Engineer: The target is an LRR domain containing protein from Cannabaceae: MLHIGGQIPTFTRLTDEPLKHIKYLPNSTYIHLYQAYDGEQQHFEEDGFQTLKELLLGKLDGLKVVKIDRGALQLLEEFEVEDCLLMQEIPSNIEQLPSLKSLQIKDMPREFMAGLQPNTGSNYSKIKHITSVAIQ

The starting antibody Fv, numbered sequentially along its heavy (HC) and light (LC) chains, is: VH: EVQLQQFGAELVKPGASVKISCKASGYISLADYIDWVKQSHGKSLEWIGDIFFRRGETVYNQKFKGKATLTVDKSSSTAYMELRSLTSEDTAIYYCARRHFWRMDHWGQGTSVTVSS VL: DIVMTQSPSSLSVSAGEKVTMSCKSSQSLYISELKLNFLAWYQQKPGQPPKLLISGASDRYSGVPDRFTGSGSGTDFTLTISSVQAEDLAVYYCQNEIPGSITFGAGTKLELK

Backbone model:
Amino acid sequence: MLHIGGQIPTFTRLTDEPLKHIKYLPNSTYIHLYQAYDGEQQHFEEDGFQTLKELLLGKLDGLKVVKIDRGALQLLEEFEVEDCLLMQEIPSNIEQLPSLKSLQIKDMPREFMAGLQPNTGSNYSKIKHITSVAIQ
Amino acid sequence: EVQLQQFGAELVKPGASVKISCKASGYISLADYIDWVKQSHGKSLEWIGDIFFRRGETVYNQKFKGKATLTVDKSSSTAYMELRSLTSEDTAIYYCARRHFWRMDHWGQGTSVTVSS
Amino acid sequence: DIVMTQSPSSLSVSAGEKVTMSCKSSQSLYISELKLNFLAWYQQKPGQPPKLLISGASDRYSGVPDRFTGSGSGTDFTLTISSVQAEDLAVYYCQNEIPGSITFGAGTKLELK
């Protein structure tokens, strides 16, 4: 399921790079993907997605990695990830997102969750600047 | 997880309106809707409509357009349904349910609305 | 509207028996973009709200015992309880899960002999 820009949800399954086709929607303010992708990588290309404020990645059974290039997602305020059982760590460049103020994490793998623990998590420094972090 | 609280009973007169509440507690996702469902005594479930929690966008079952109005107050995490021009046919239990994408996975206990003279 | 037809209207069984109940939709619930049938099953006990058992025709919801199995595709769906227990006595509803067009079946009542 794909929900874009305040529109009624559409039933679109994206293949190898699901947001590759969505990048031609420059006025999109939110993208919610749920069971809509079976590929291993989601790539937010350099300077891409300049109007996006909300991103949800849910139950993407094949997804292992989210790659965020420099200058992508500059206005992103809220990021939610849930039930992506092959995704073992948060996106490598998440600390470079200047507008991100809410991170919501639910039902992610043990290694993913362990990496975000204060004091012991290898990835905690990448999210410590975020105003609101909810981990379940 | 998410929990939805509804209050148990409303007794109302024909022709009046009633506004019933559904308070959400716990985590509310970016993709969460509140769906409203009618169950008359001895009858099946009827979908009334839904409301997108974050922005208040609504979709109604055509049967309930003009009967039901759905709203949300984000600051109190409370959804509302107003039923207008009540008749005895509106006597039912009204459930709210949290829908995460297409799954109605958490339901309130229901509010019993009784319309009698 | 998508009409959901459940059969039988009631079942009476002994504890430990296998039960099967049917749900048929007037239109296909399969969405090829998601490779998913938009069909849910609910259990409702007296005085309680419905509880989600199965979503996507066959996806058992968290905490639901594995004796509950959903199957079928397109327009024909089945809920199976492999070994009925006393706590399974309820009315079972199927639901078209397609957002904006949600409809429910009339229910199948499960009773213990």

Analyst: The structures are computed, so every effect on binding is a prediction, not a measurement.

Engineer: What happens with HC Arg54Tyr in CDR-H2 and LC Leu36Thr in CDR-L1?

Analyst: Predicted affinity is essentially unchanged. HC Tyr54 gives up arginine's salt bridges to target Glu54 and Glu78, while LC Thr36 gains a hydrogen bond to target Gln35. These may offset each other. The starting design stays.

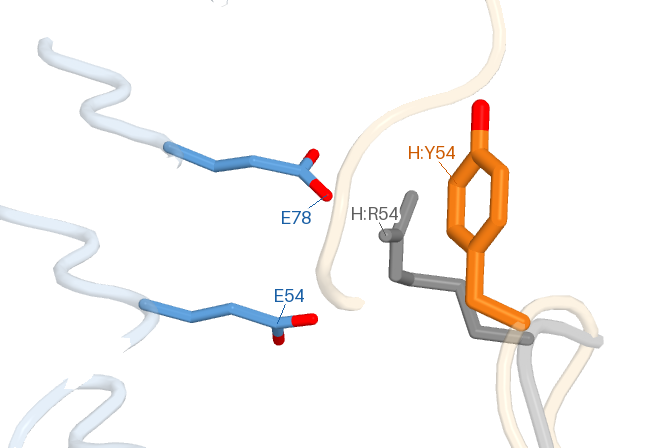
HC Arg54Tyr beside target Glu54 and Glu78, with the old side chain gray, the new one orange and target residues blue. Here and below, any dashes link polar atoms that lie close in one sampled model; only those that persist from model to model count as bonds in the text.

Engineer: And HC Leu30Ile and Ala31Phe in CDR-H1, with HC Arg54Asn?

Analyst: The predicted effect is strongly negative. HC Leu30 originally lies against target Glu54, Leu56, Glu78 and Glu80, and HC Ala31 only grazes target His32 and Leu56. Different branching and a bulky ring might crowd this patch, but the variant has no reliable placement to inspect.

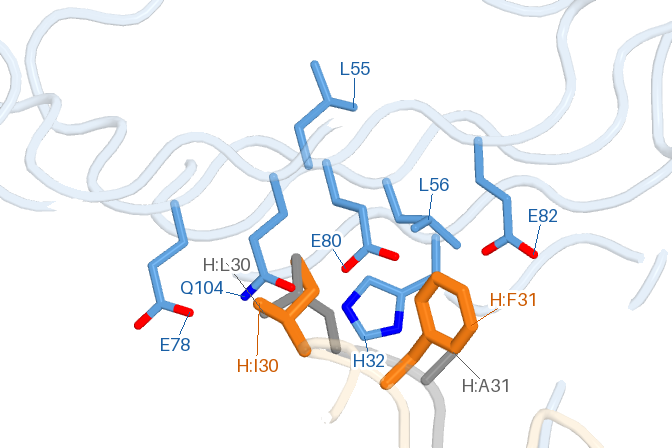
HC Leu30Ile and Ala31Phe near target His32, Leu56, Glu78 and Glu80.

Engineer: What about HC Leu30Lys and Tyr33Val, both in CDR-H1?

Analyst: Predicted affinity falls sharply. Lysine puts a charge in leucine's packing site, and valine removes a ring that skims target His3 and Pro9. The binding position becomes uncertain, so contacts cannot identify the cause.

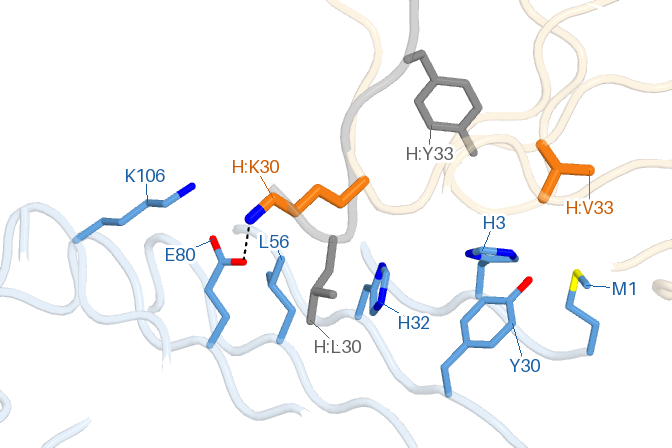
HC Leu30Lys and Tyr33Val near target His3, Leu56 and Glu80.

Engineer: How does HC Arg55Met in CDR-H2 fare with HC Trp102Ser in CDR-H3?

Analyst: The design is predicted to bind much more weakly, with no dependable docking arrangement. Methionine cannot reproduce arginine's salt bridge to target Glu54, and serine lacks the broad ring that covers target Met1, Tyr34 and Gln35. Either loss could matter.

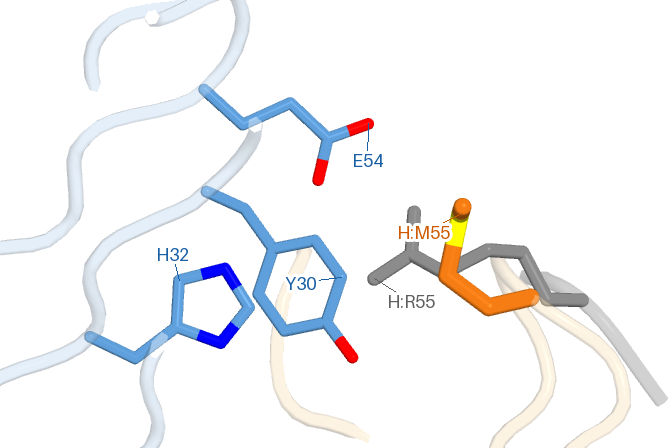
HC Arg55Met beside target Tyr30, His32 and Glu54.

Engineer: Suppose we combine HC Leu30His, HC Arg55Asn and, in CDR-L1, LC Leu34Tyr?

Analyst: The modelled interface deteriorates severely. HC position 30 becomes polar, HC position 55 loses its charge, and a larger ring replaces the LC leucine nestled against target Met1, Phe11, Gln35 and Ala36. The complex is too uncertain to separate these effects.

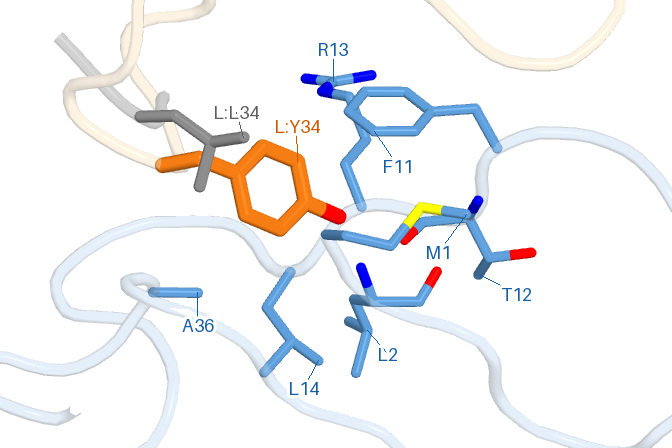
LC Leu34Tyr near target Met1, Phe11 and Ala36.

Engineer: What do HC Phe52Trp in CDR-H2 and LC Phe38Leu in CDR-L1 do?

Analyst: Predicted affinity rises. HC Trp52 retains phenylalanine's contact with target His3 and extends to Tyr30 and His32, while LC Leu38 still meets target Phe11. The larger indole plausibly covers the target's ring-rich strands better, though this trial does not isolate it. Both replacements enter the best design so far.

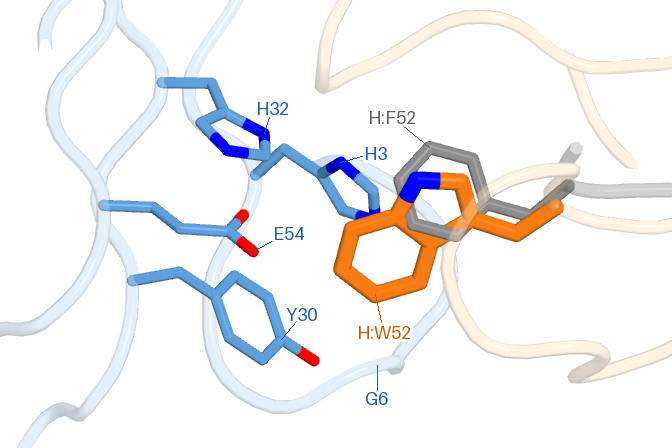
HC Phe52Trp among target His3, Gly6, Tyr30, His32 and Glu54.

Engineer: On that background, what about HC Arg54Asn alone?

Analyst: The predicted effect is positive. A salt bridge to target Glu78 gives way to hydrogen bonds with both Glu54 and Glu78, and the HC Ile28 backbone gains one to target Gln104. A short amide seems to fit these carboxylates better than a long, flexible arginine. It is carried forward, and suggests that the CDR-H1 replacements caused the earlier setback involving this asparagine.

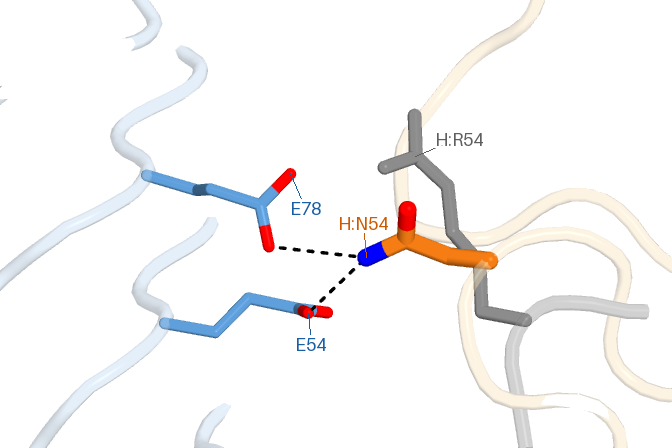
HC Arg54Asn beside target Glu54 and Glu78.

Engineer: Next, HC Trp52Tyr with HC Glu57Ala, both in CDR-H2?

Analyst: This variant is predicted to bind more weakly than the best design so far. HC Tyr52 hydrogen-bonds to target Glu54 and still touches His32, but loses tryptophan's reach to His3, Gly5, Gly6 and Tyr30. HC Ala57 also lets go of target Gly6. The new bond apparently cannot repay the lost coverage, and neither replacement stays.

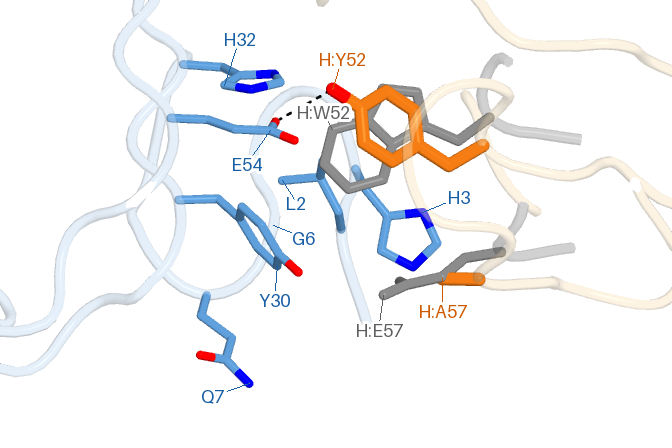
HC Trp52Tyr and Glu57Ala near target His3, Gly6, Tyr30, His32 and Glu54.

Engineer: What about HC Tyr33His, HC Arg103Ile in CDR-H3 and LC Glu97Gln in CDR-L3?

Analyst: The modelled interface improves. The HC replacements give up hydrogen bonds to target His3 and Tyr34 respectively, and none of the new side chains holds a lasting target contact. HC Ala31 and Phe101 do settle against target His32, so the benefit may be indirect, but the contacts leave it largely unexplained. All three join the best design so far.

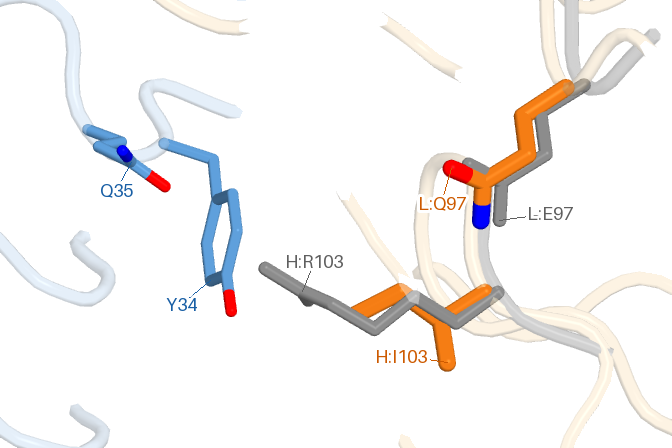
HC Arg103Ile and LC Glu97Gln, with target Tyr34 and Gln35.

Engineer: How does CDR-H1 respond to HC Tyr27Pro and Leu30Phe?

Analyst: Predicted affinity falls. HC Pro27 makes a backbone hydrogen bond to target Lys106 but forfeits tyrosine's bonds to Glu80 and Gln104. HC Phe30 spreads onto target His32, Leu55 and Leu56, yet loses leucine's backbone bond to Glu80. Those polar anchors may matter more than extra packing. The pair is dropped.

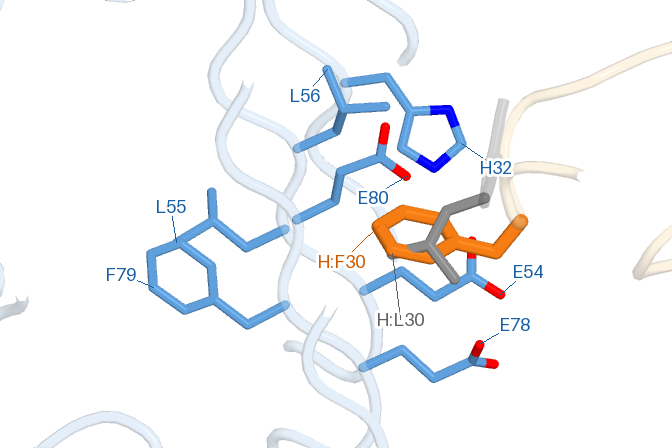
HC Leu30Phe among target His32, Glu54, Leu56, Glu78 and Glu80.

Engineer: And HC Leu30Arg with LC Glu33Trp in CDR-L1?

Analyst: The predicted effect is heavily negative. The antibody shifts, and HC Arg30 forms a salt bridge with target Glu54 but leaves Phe79, Glu80 and Gln104. LC Trp33 abandons glutamate's site at target Phe11, Thr12 and Arg13 for Pro18 and Ala36. Matching a nearby charge seems insufficient when both chains lose their footing.

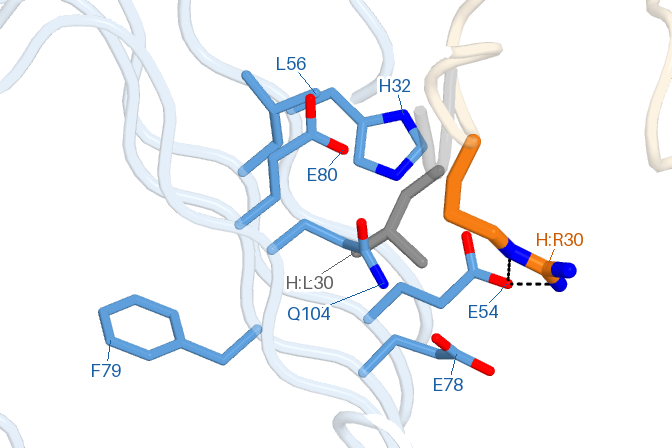
HC Leu30Arg near target Glu54, Glu78, Phe79, Glu80 and Gln104.

Engineer: What does LC Leu38Val do by itself?

Analyst: Predicted affinity holds about level. Valine still touches target Phe11, and HC Trp102, LC Ile98 and LC Pro99 also reach that ring. Neighbours may make up for the smaller hydrophobic side chain. The best design so far keeps leucine.

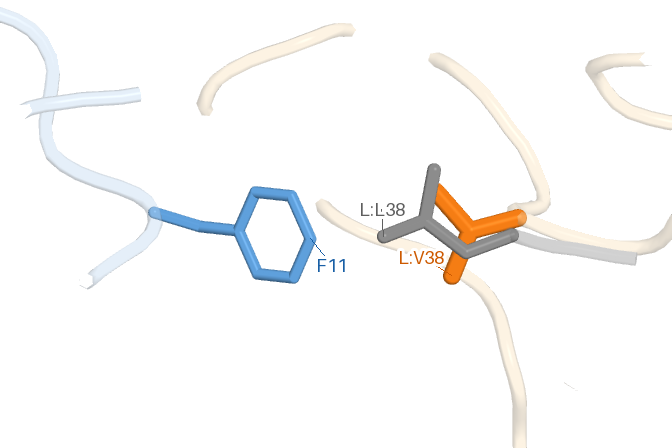
LC Leu38Val beside target Phe11.

Engineer: What about HC Leu30His with HC Arg55Lys?

Analyst: The modelled interface deteriorates greatly. HC His30 hydrogen-bonds to target Glu78 but loses the hold on Phe79, Glu80 and Gln104. HC Lys55 keeps target Tyr30 and the salt bridge to Glu54, but not the one to Glu78. Arginine's broad guanidinium probably spans these acids better, though the histidine could account for the decline.

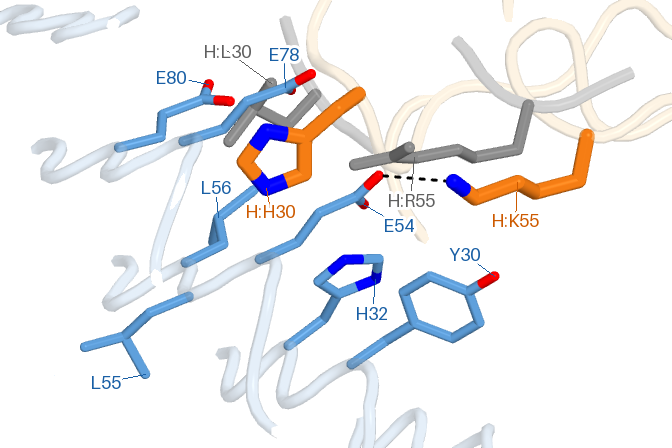
HC Leu30His and Arg55Lys near target Tyr30, Glu54, Glu78 and Glu80.

Engineer: And HC Ala31Asn with HC Phe101Ile in CDR-H3?

Analyst: It is predicted to bind far more weakly. HC Asn31 adds a hydrogen bond to target His32, but HC Ile101 retains only target Met1 and Tyr34, losing His32 and Leu56. HC Leu30 also slips from target Glu54 and Phe79. Removing the flat ring may underfill this patch, or asparagine may displace CDR-H1.

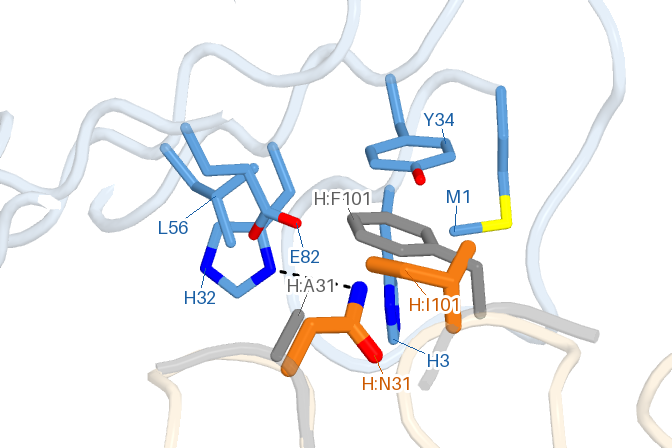
HC Phe101Ile and Ala31Asn near target Met1, His32, Tyr34 and Leu56.

Engineer: Which design is best overall?

Analyst: The one carrying HC Tyr33His, Phe52Trp, Arg54Asn and Arg103Ile with LC Phe38Leu and Glu97Gln. It has a confidently modelled interface and is predicted to bind much more tightly than the start.

Its sequence is: VH: EVQLQQFGAELVKPGASVKISCKASGYISLADHIDWVKQSHGKSLEWIGDIWFNRGETVYNQKFKGKATLTVDKSSSTAYMELRSLTSEDTAIYYCARRHFWIMDHWGQGTSVTVSS VL: DIVMTQSPSSLSVSAGEKVTMSCKSSQSLYISELKLNLLAWYQQKPGQPPKLLISGASDRYSGVPDRFTGSGSGTDFTLTISSVQAEDLAVYYCQNQIPGSITFGAGTKLELK

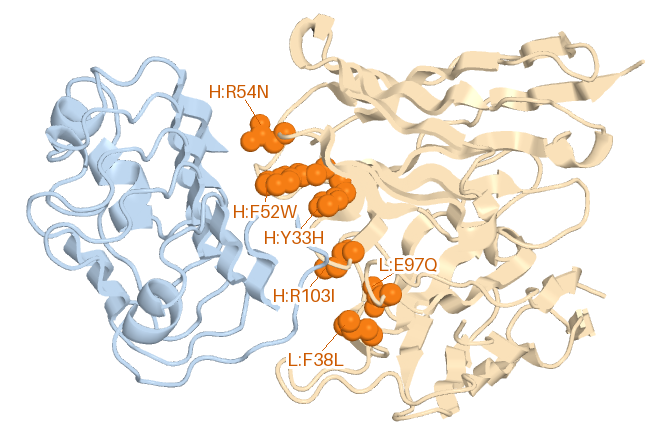
The final complex, with the target pale blue, the binder pale orange and side chains that differ from the start as orange spheres.

Engineer: So what does this target want from a binder?

Analyst: The predictions favor large aromatics over the target's strands: HC Trp52 at His3, Tyr30 and His32, and HC Phe101 and Trp102 around Met1 and Tyr34. Target Glu54 and Glu78 suit a short amide at HC position 54 beside arginine at 55. HC Tyr27, Ser29 and Leu30 anchor CDR-H1 around target Glu80 and Gln104. Target Phe11 suits hydrophobic LC neighbours, with leucine or valine at 38, while LC Glu33 holds the adjoining target loop.

The predictions disfavor shrinking those aromatics, enlarging HC Ala31, or replacing HC Leu30 or Arg55. Those replacements always come with others, so individual blame remains uncertain, but a new hydrogen bond or salt bridge repeatedly fails to offset a lost fit.